A valine near the start of a helix, flanked by a glutamate and a tyrosine, is the landmark of this site on shikimate kinase from Polaribacter. A 64-residue helical minibinder is modelled against it. Every structure and outcome here is computed, with no binding measurement behind it.

Target: MKIVLLGYMASGKSSIGRRLSNLLSMNFLDLDDYISEQENMTIPAIFAQKGEVYFRTIEHKYLKEVLQKEEDFILALGGGTPCYAGNMDSVNKDKNSVSIYLKGSTPTMIDRLIRKKAKRPLVASLDDDKIPEFVAKHLFERRPFYEQAKQHISIDGKTKKEVAVEITALFNQIR

Starting binder: MRELKRELRSLLAEFQDDWERNGKMTRRAKRLEREILRVIRKLKSKGVSSDEIMEIMFDVFGLP

Structure prediction before any mutation:
Amino acid sequence: MKIVLLGYMASGKSSIGRRLSNLLSMNFLDLDDYISEQENMTIPAIFAQKGEVYFRTIEHKYLKEVLQKEEDFILALGGGTPCYAGNMDSVNKDKNSVSIYLKGSTPTMIDRLIRKKAKRPLVASLDDDKIPEFVAKHLFERRPFYEQAKQHISIDGKTKKEVAVEITALFNQIR
Amino acid sequence: MRELKRELRSLLAEFQDDWERNGKMTRRAKRLEREILRVIRKLKSKGVSSDEIMEIMFDVFGLP
């Protein structure tokens, strides 16, 4: 059984995933790290040398490869992964996977990105007063893909621990 | 619909040749990307599955 975490940047996929790894005694895997290891290239280098079409093709390939593994694990997707190549269909058709959208409202995601601006390359060069418009447009374009997840868990006003506990309860109910 | 799939294969082949030759994304390769995405959208609107589109991608790129 695989727990597939997805959501916008700064939604906590990795930190919540690591908490789940401890709570459920399941390994944690980040898809972008897996791609980078398999290609022996950083994600930015793949984009710069081979382009987005190629990246989204190998992203799809590695996603299907990881979903076919027999082990139980928690899989964190990249923020863009759900939006391309029918990847949400691939996750949702897999009988041994449950997809979970870590759902942050637009205000929540704006606040998090302002607080963590220096650590987020996509927004690092934006003035703080430009971040709300960027997030509103970018998240609006991506949300229809995220909403295809079989389960939605709000992160608004919750700690990472609270969200991880909610996911654990949901997983035990589905199992 | 066969013609659109043939167009996709041709564009992907040109795209791959361009970055294999140049070792980076050129202005021409970026233009080819936009055309590839346009053809993919058209194929999807006509009911072609993502799986079938990806099979074409894998075949042209030499991926297993």

That valine is the target's V53, initially surrounded by binder residues E33, I36, L37 and F61. Each variant is built on and compared with the template, meaning the best design so far.

## Variant 1: L12→I

With L12→I, predicted affinity falls far below the template's. Binder L12, in helix 1, only grazes target V53, yet the variant has no reliable docked pose. So faint a contact hardly explains this; isoleucine, branched next to the backbone, may disturb the binder's own packing.

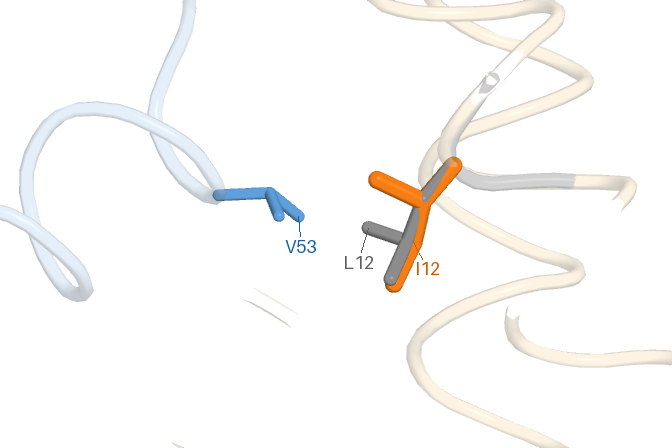
L12→I beside target V53, overlaid on the template's pose, with the old side chain gray, the new one orange and target residues blue. In every panel, a dashed line is a polar contact in that particular model; the discussion ignores those that don't recur across predictions.

## Variant 2: F61→L

As for F61→L, the binder ends up with much worse predicted binding. F61, in helix 3, rests against target V53, Y54 and T57, and with leucine there the complex cannot be modelled confidently. Leucine is hydrophobic too, but probably lacks the broad, flat face needed to cover this patch.

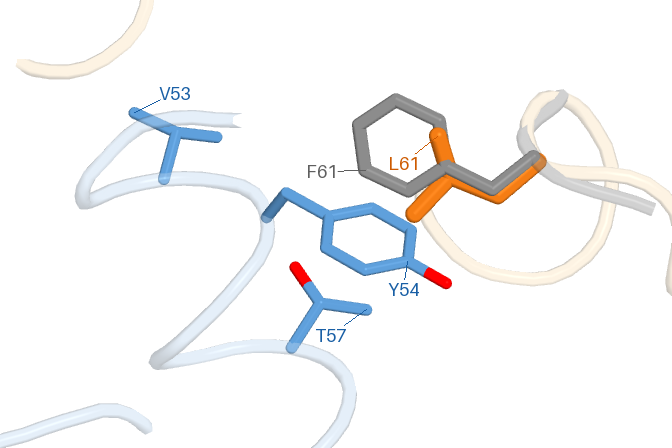
F61→L overlaid on the template's pose, with target V53, Y54 and T57.

## Variant 3: M54→I

Predicted affinity for the M54→I variant drops sharply. The binder's M54, in helix 3, lies against target H60 and A85, while the isoleucine version finds no dependable placement. Methionine is long and flexible, and a shorter, branched side chain may be unable to follow the same path.

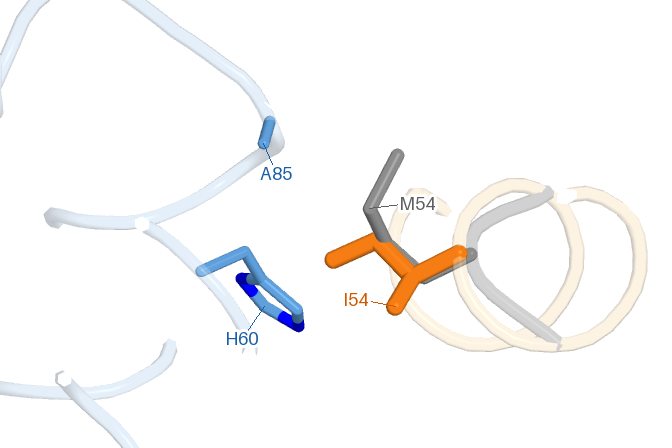
M54→I overlaid on the template's pose, with target H60 and A85.

## Variant 4: R2→E

Next to the template, the R2→E variant is predicted to bind about equally well. Neither side chain, at the start of helix 1, makes lasting contact with the target, which likely explains why reversing the charge matters so little. The template keeps R2.

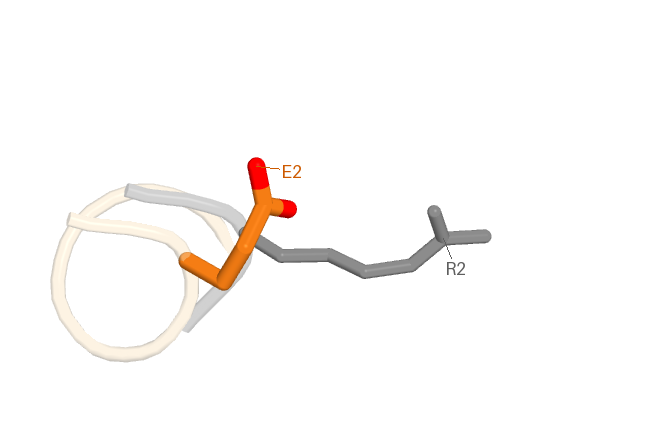
R2→E, with no target residue near enough to draw.

## Variant 5: L63→F

Carrying L63→F, the binder is expected to attach far less firmly. L63 sits in the binder's C-terminal tail and leans on target I58. With phenylalanine no trustworthy pose emerges, perhaps because a rigid ring fits poorly where leucine nestles.

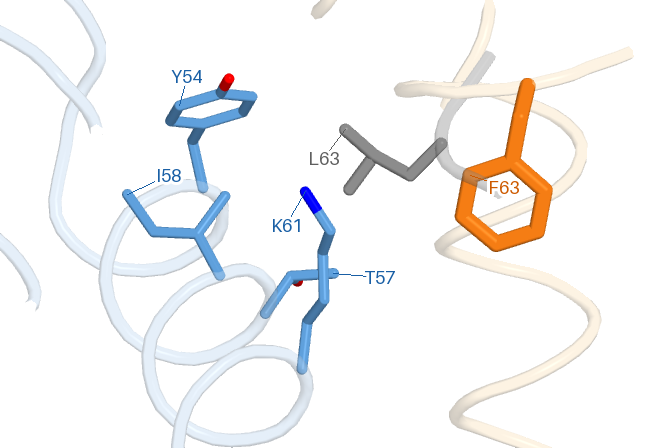
L63→F overlaid on the template's pose, with target Y54, T57, I58 and K61.

## Variant 6: L63→D

Consider L63→D, which greatly worsens predicted binding. Aspartate offers a charge where leucine gave target I58 a nonpolar partner, and docking again becomes uncertain. Taken with the phenylalanine result, this suggests that both shape and hydrophobicity matter here.

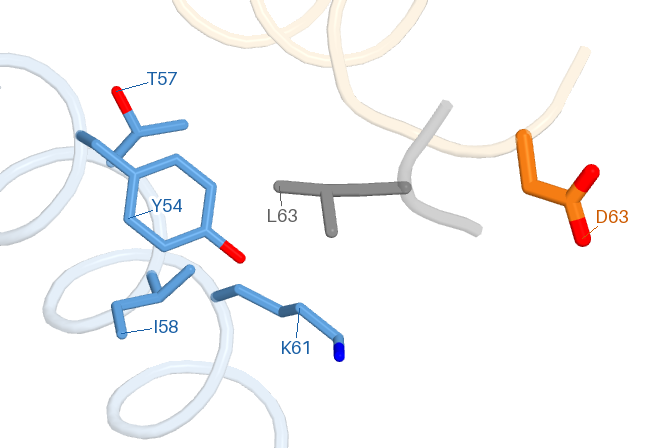
L63→D overlaid on the template's pose, with target Y54, T57, I58 and K61.

## Variant 7: K24→R + F58→Y

With K24→R + F58→Y, predicted affinity improves over the template. At binder loop position 24, arginine merely brushes target A48 and Q49, as lysine did. In helix 3, Y58 keeps phenylalanine's packing against target T57, H60 and K61, and adds hydrogen bonds to H60 and the backbone of K61.

A ring tipped with a hydroxyl suits this partly polar surface, making tyrosine the likelier contributor, though neither replacement is tested alone. Both enter the template.

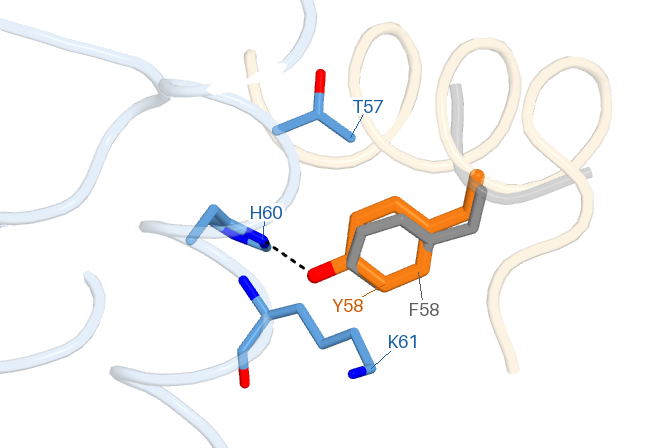
F58→Y with target T57, H60 and K61.

## Variant 8: F61→S

As for F61→S, modelled binding ends up far weaker. Small, polar serine gives up the ring that covered target V53, Y54 and T57, and no convincing complex forms. As with leucine, lost nonpolar coverage is a plausible cause.

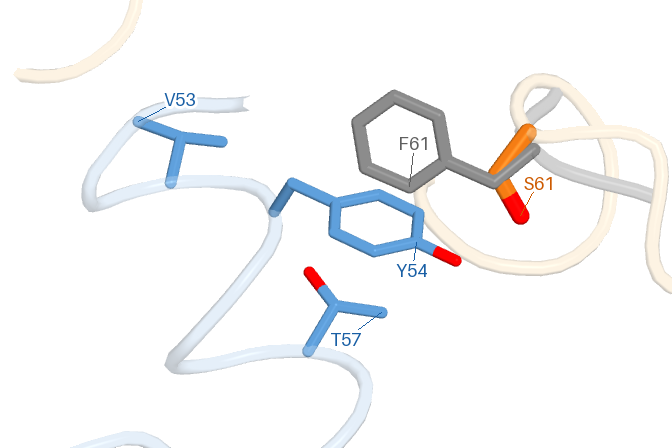
F61→S overlaid on the template's pose, with target V53, Y54 and T57.

## Variant 9: M25→R + S50→F

Predicted affinity for the M25→R + S50→F variant goes down steeply. Binder loop residue M25 lies along target A48, K50 and G51, with a backbone-to-backbone hydrogen bond to A48. Arginine retains only the G51 contact. In helix 3, F50 presses against target A85 and G86, which serine only skimmed.

Elsewhere, binder L63 gains contact with target I58, and binder E33 stops packing against target E52. The loosened loop, now placing a positive charge near target K50, looks the likelier problem, but the two effects cannot be separated.

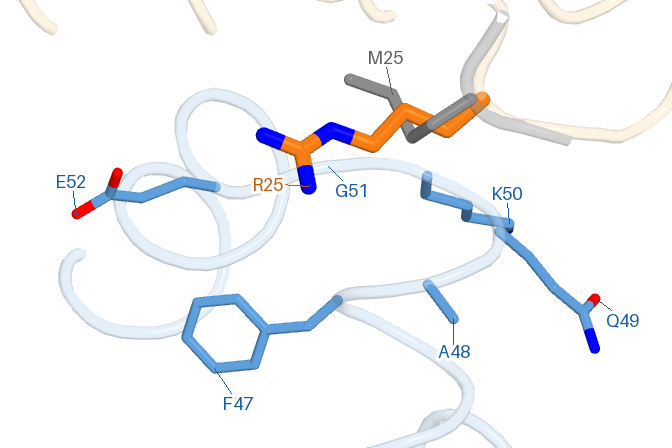
M25→R with the target stretch from F47 to E52.

## Variant 10: F15→I + E33→I

Next to the template, the F15→I + E33→I variant is predicted to bind much worse. F15, in helix 1, lightly touches target K50, G51 and Y54. E33, in helix 2, sits against target E52 and V53 and hydrogen-bonds to their backbone, which an isoleucine side chain cannot do. No reliable pose remains, and either replacement could be responsible.

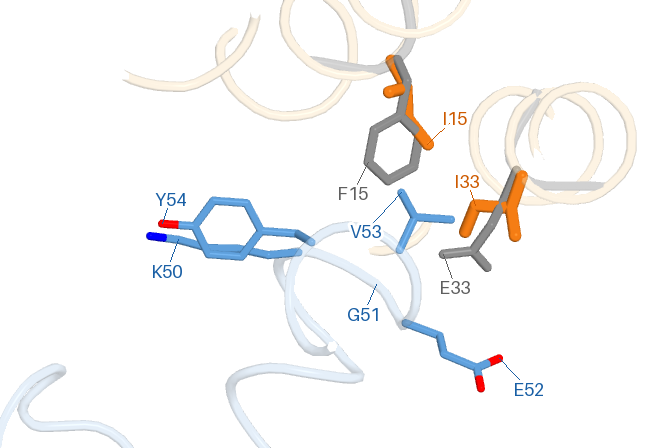
F15→I + E33→I overlaid on the template's pose, with target K50, G51, E52, V53 and Y54.

## Variant 11: E33→F

Carrying E33→F, the binder is expected to hold on far more weakly. Its position on the target becomes uncertain, and this time only the glutamate has changed. Target E52 and V53 begin a helix, where backbone NH groups typically lack partners. A carboxylate can cap them, whereas a phenyl ring cannot.

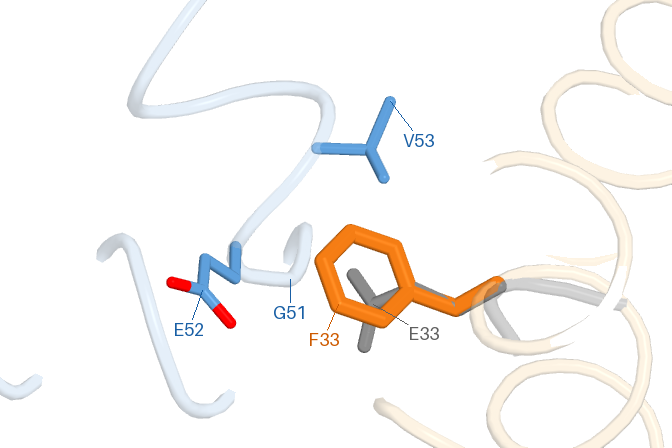
E33→F overlaid on the template's pose, with target G51, E52 and V53.

## Variant 12: E33→S

Consider E33→S, which severely weakens predicted binding. It too yields no dependable pose. Serine can form hydrogen bonds, but is uncharged and probably too short to reach the backbone of target E52 and V53. Glutamate's length and charge together would account for all the results at this position.

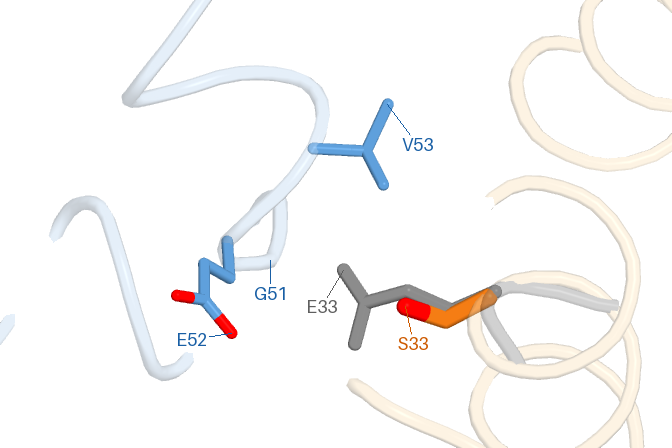
E33→S overlaid on the template's pose, with target G51, E52 and V53.

## Variant 13: W19→Y

With W19→Y, predicted affinity diminishes versus the template. W19, in helix 1, spans target K50 and Y54, while tyrosine reaches only K50. The backbone hydrogen bond between binder M25 and target A48 also disappears, so the larger indole may both cover Y54 and steady the neighbouring binder loop.

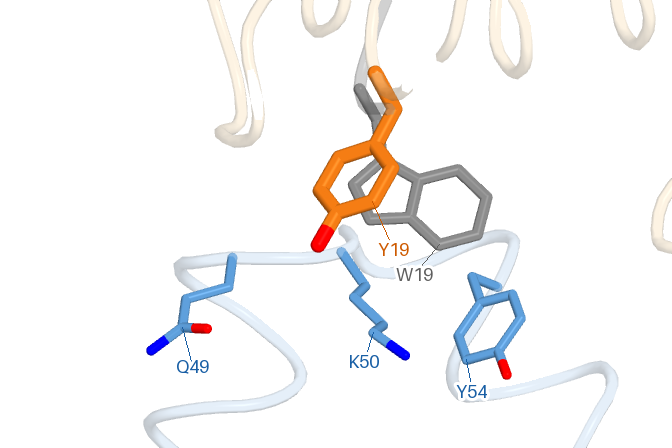
W19→Y with target Q49, K50 and Y54.

## Variant 14: F61→Y

As for F61→Y, the binder ends up far worse in computed binding. The ring is preserved, yet phenylalanine's seat on target V53, Y54 and T57 gives way to an uncertain pose. The hydroxyl may be crowded or buried without a partner, unlike at binder position 58. Alongside leucine and serine, this points to a snug, nonpolar space fitted to phenylalanine.

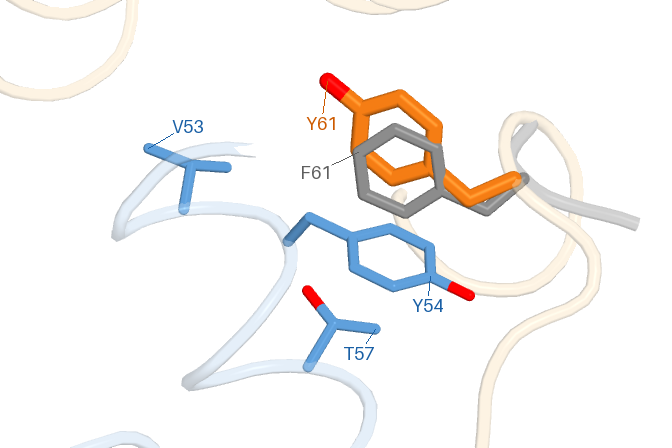
F61→Y overlaid on the template's pose, with target V53, Y54 and T57.

## Variant 15: S50→D

Predicted affinity for the S50→D variant goes up. Aspartate settles against target A85 and G86, turning serine's glancing touch into real packing. Phenylalanine also reached them, though alongside another replacement, so contact may not be the whole explanation. An acidic residue near the start of helix 3 could also stabilize that helix. D50 joins the template.

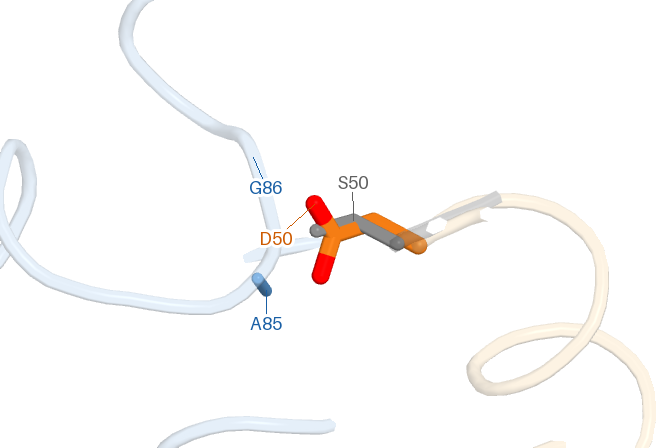
S50→D with target A85 and G86.

## Variant 16: M54→I

Next to the updated template, the M54→I variant is again predicted to bind far worse. Binder M54 now touches target T57 as well as H60 and A85, and isoleucine still gives no credible pose. The replacements adopted nearby evidently do not relieve the apparent need for a long, flexible side chain.

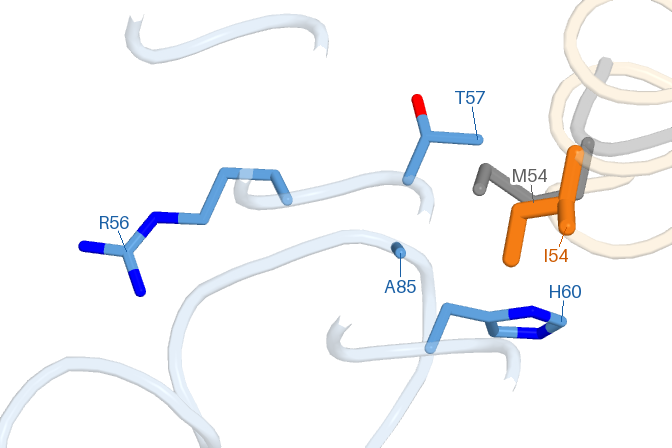
M54→I overlaid on the template's pose, with target R56, T57, H60 and A85.

## Variant 17: L37→W

Carrying L37→W, the binder is expected to attach more firmly. Leucine, in helix 2, touched only target V53; tryptophan keeps that contact and extends to E52, R56 and Y84. Its broad ring suits the long side chains and aromatic surface there.

Binder E33 also gains contact with target G51, while binder M57 loses target T57 and binder L63 loses target K61. The wider coverage seems to outweigh those losses, and W37 is kept.

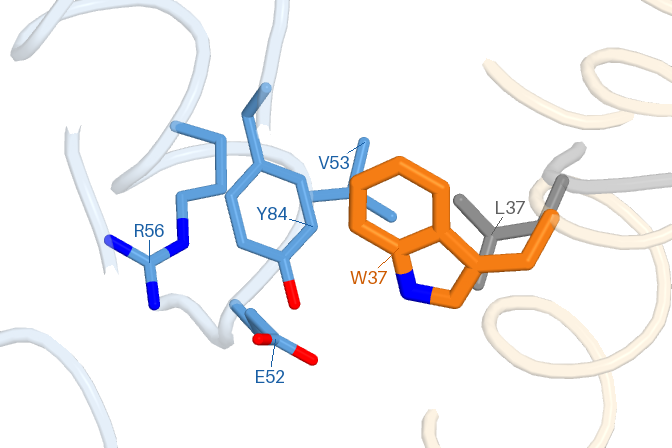
L37→W with target E52, V53, R56 and Y84.

## What this target wants

The best design combines K24→R + L37→W + S50→D + F58→Y. It has a confidently modelled interface and is predicted to bind far better than the starting binder.

Final binder: MRELKRELRSLLAEFQDDWERNGRMTRRAKRLEREIWRVIRKLKSKGVSDDEIMEIMYDVFGLP

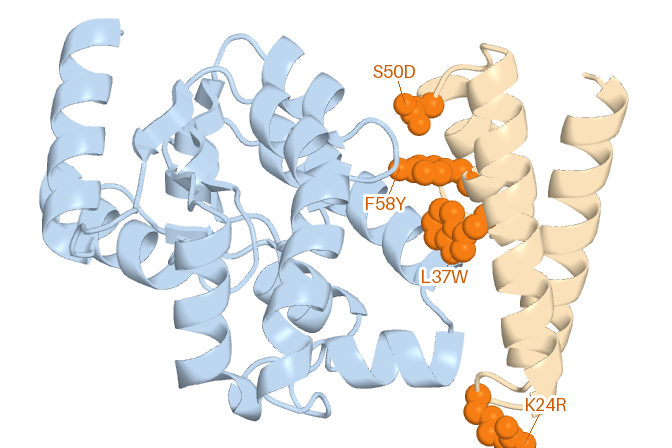
The final complex, with the target pale blue, the binder pale orange and the side chains changed from the start as orange spheres.

The predictions favor enclosing target V53 with the binder's I36, W37, M57 and F61, while a glutamate at binder position 33 hydrogen-bonds to the backbone at the start of that target helix. Position 61 prefers an unmodified phenyl ring, and position 54 a flexible methionine. Tryptophan suits positions 19 and 37, where there is broad surface to cover.

At the margins, the models favor aspartate at binder position 50, despite its proximity to the like-charged target D89. Tyrosine at 58 and M25 on the target's A48–G51 stretch also look useful, although both were only changed in pairs.

The predictions argue against shrinking W19, trading E33 for a short or nonpolar residue, putting isoleucine at 12 or 54, and placing a ring or an acid at 63. Even conservative swaps call for care: a hydroxyl that finds partners at binder position 58 is poorly tolerated in the models at 61.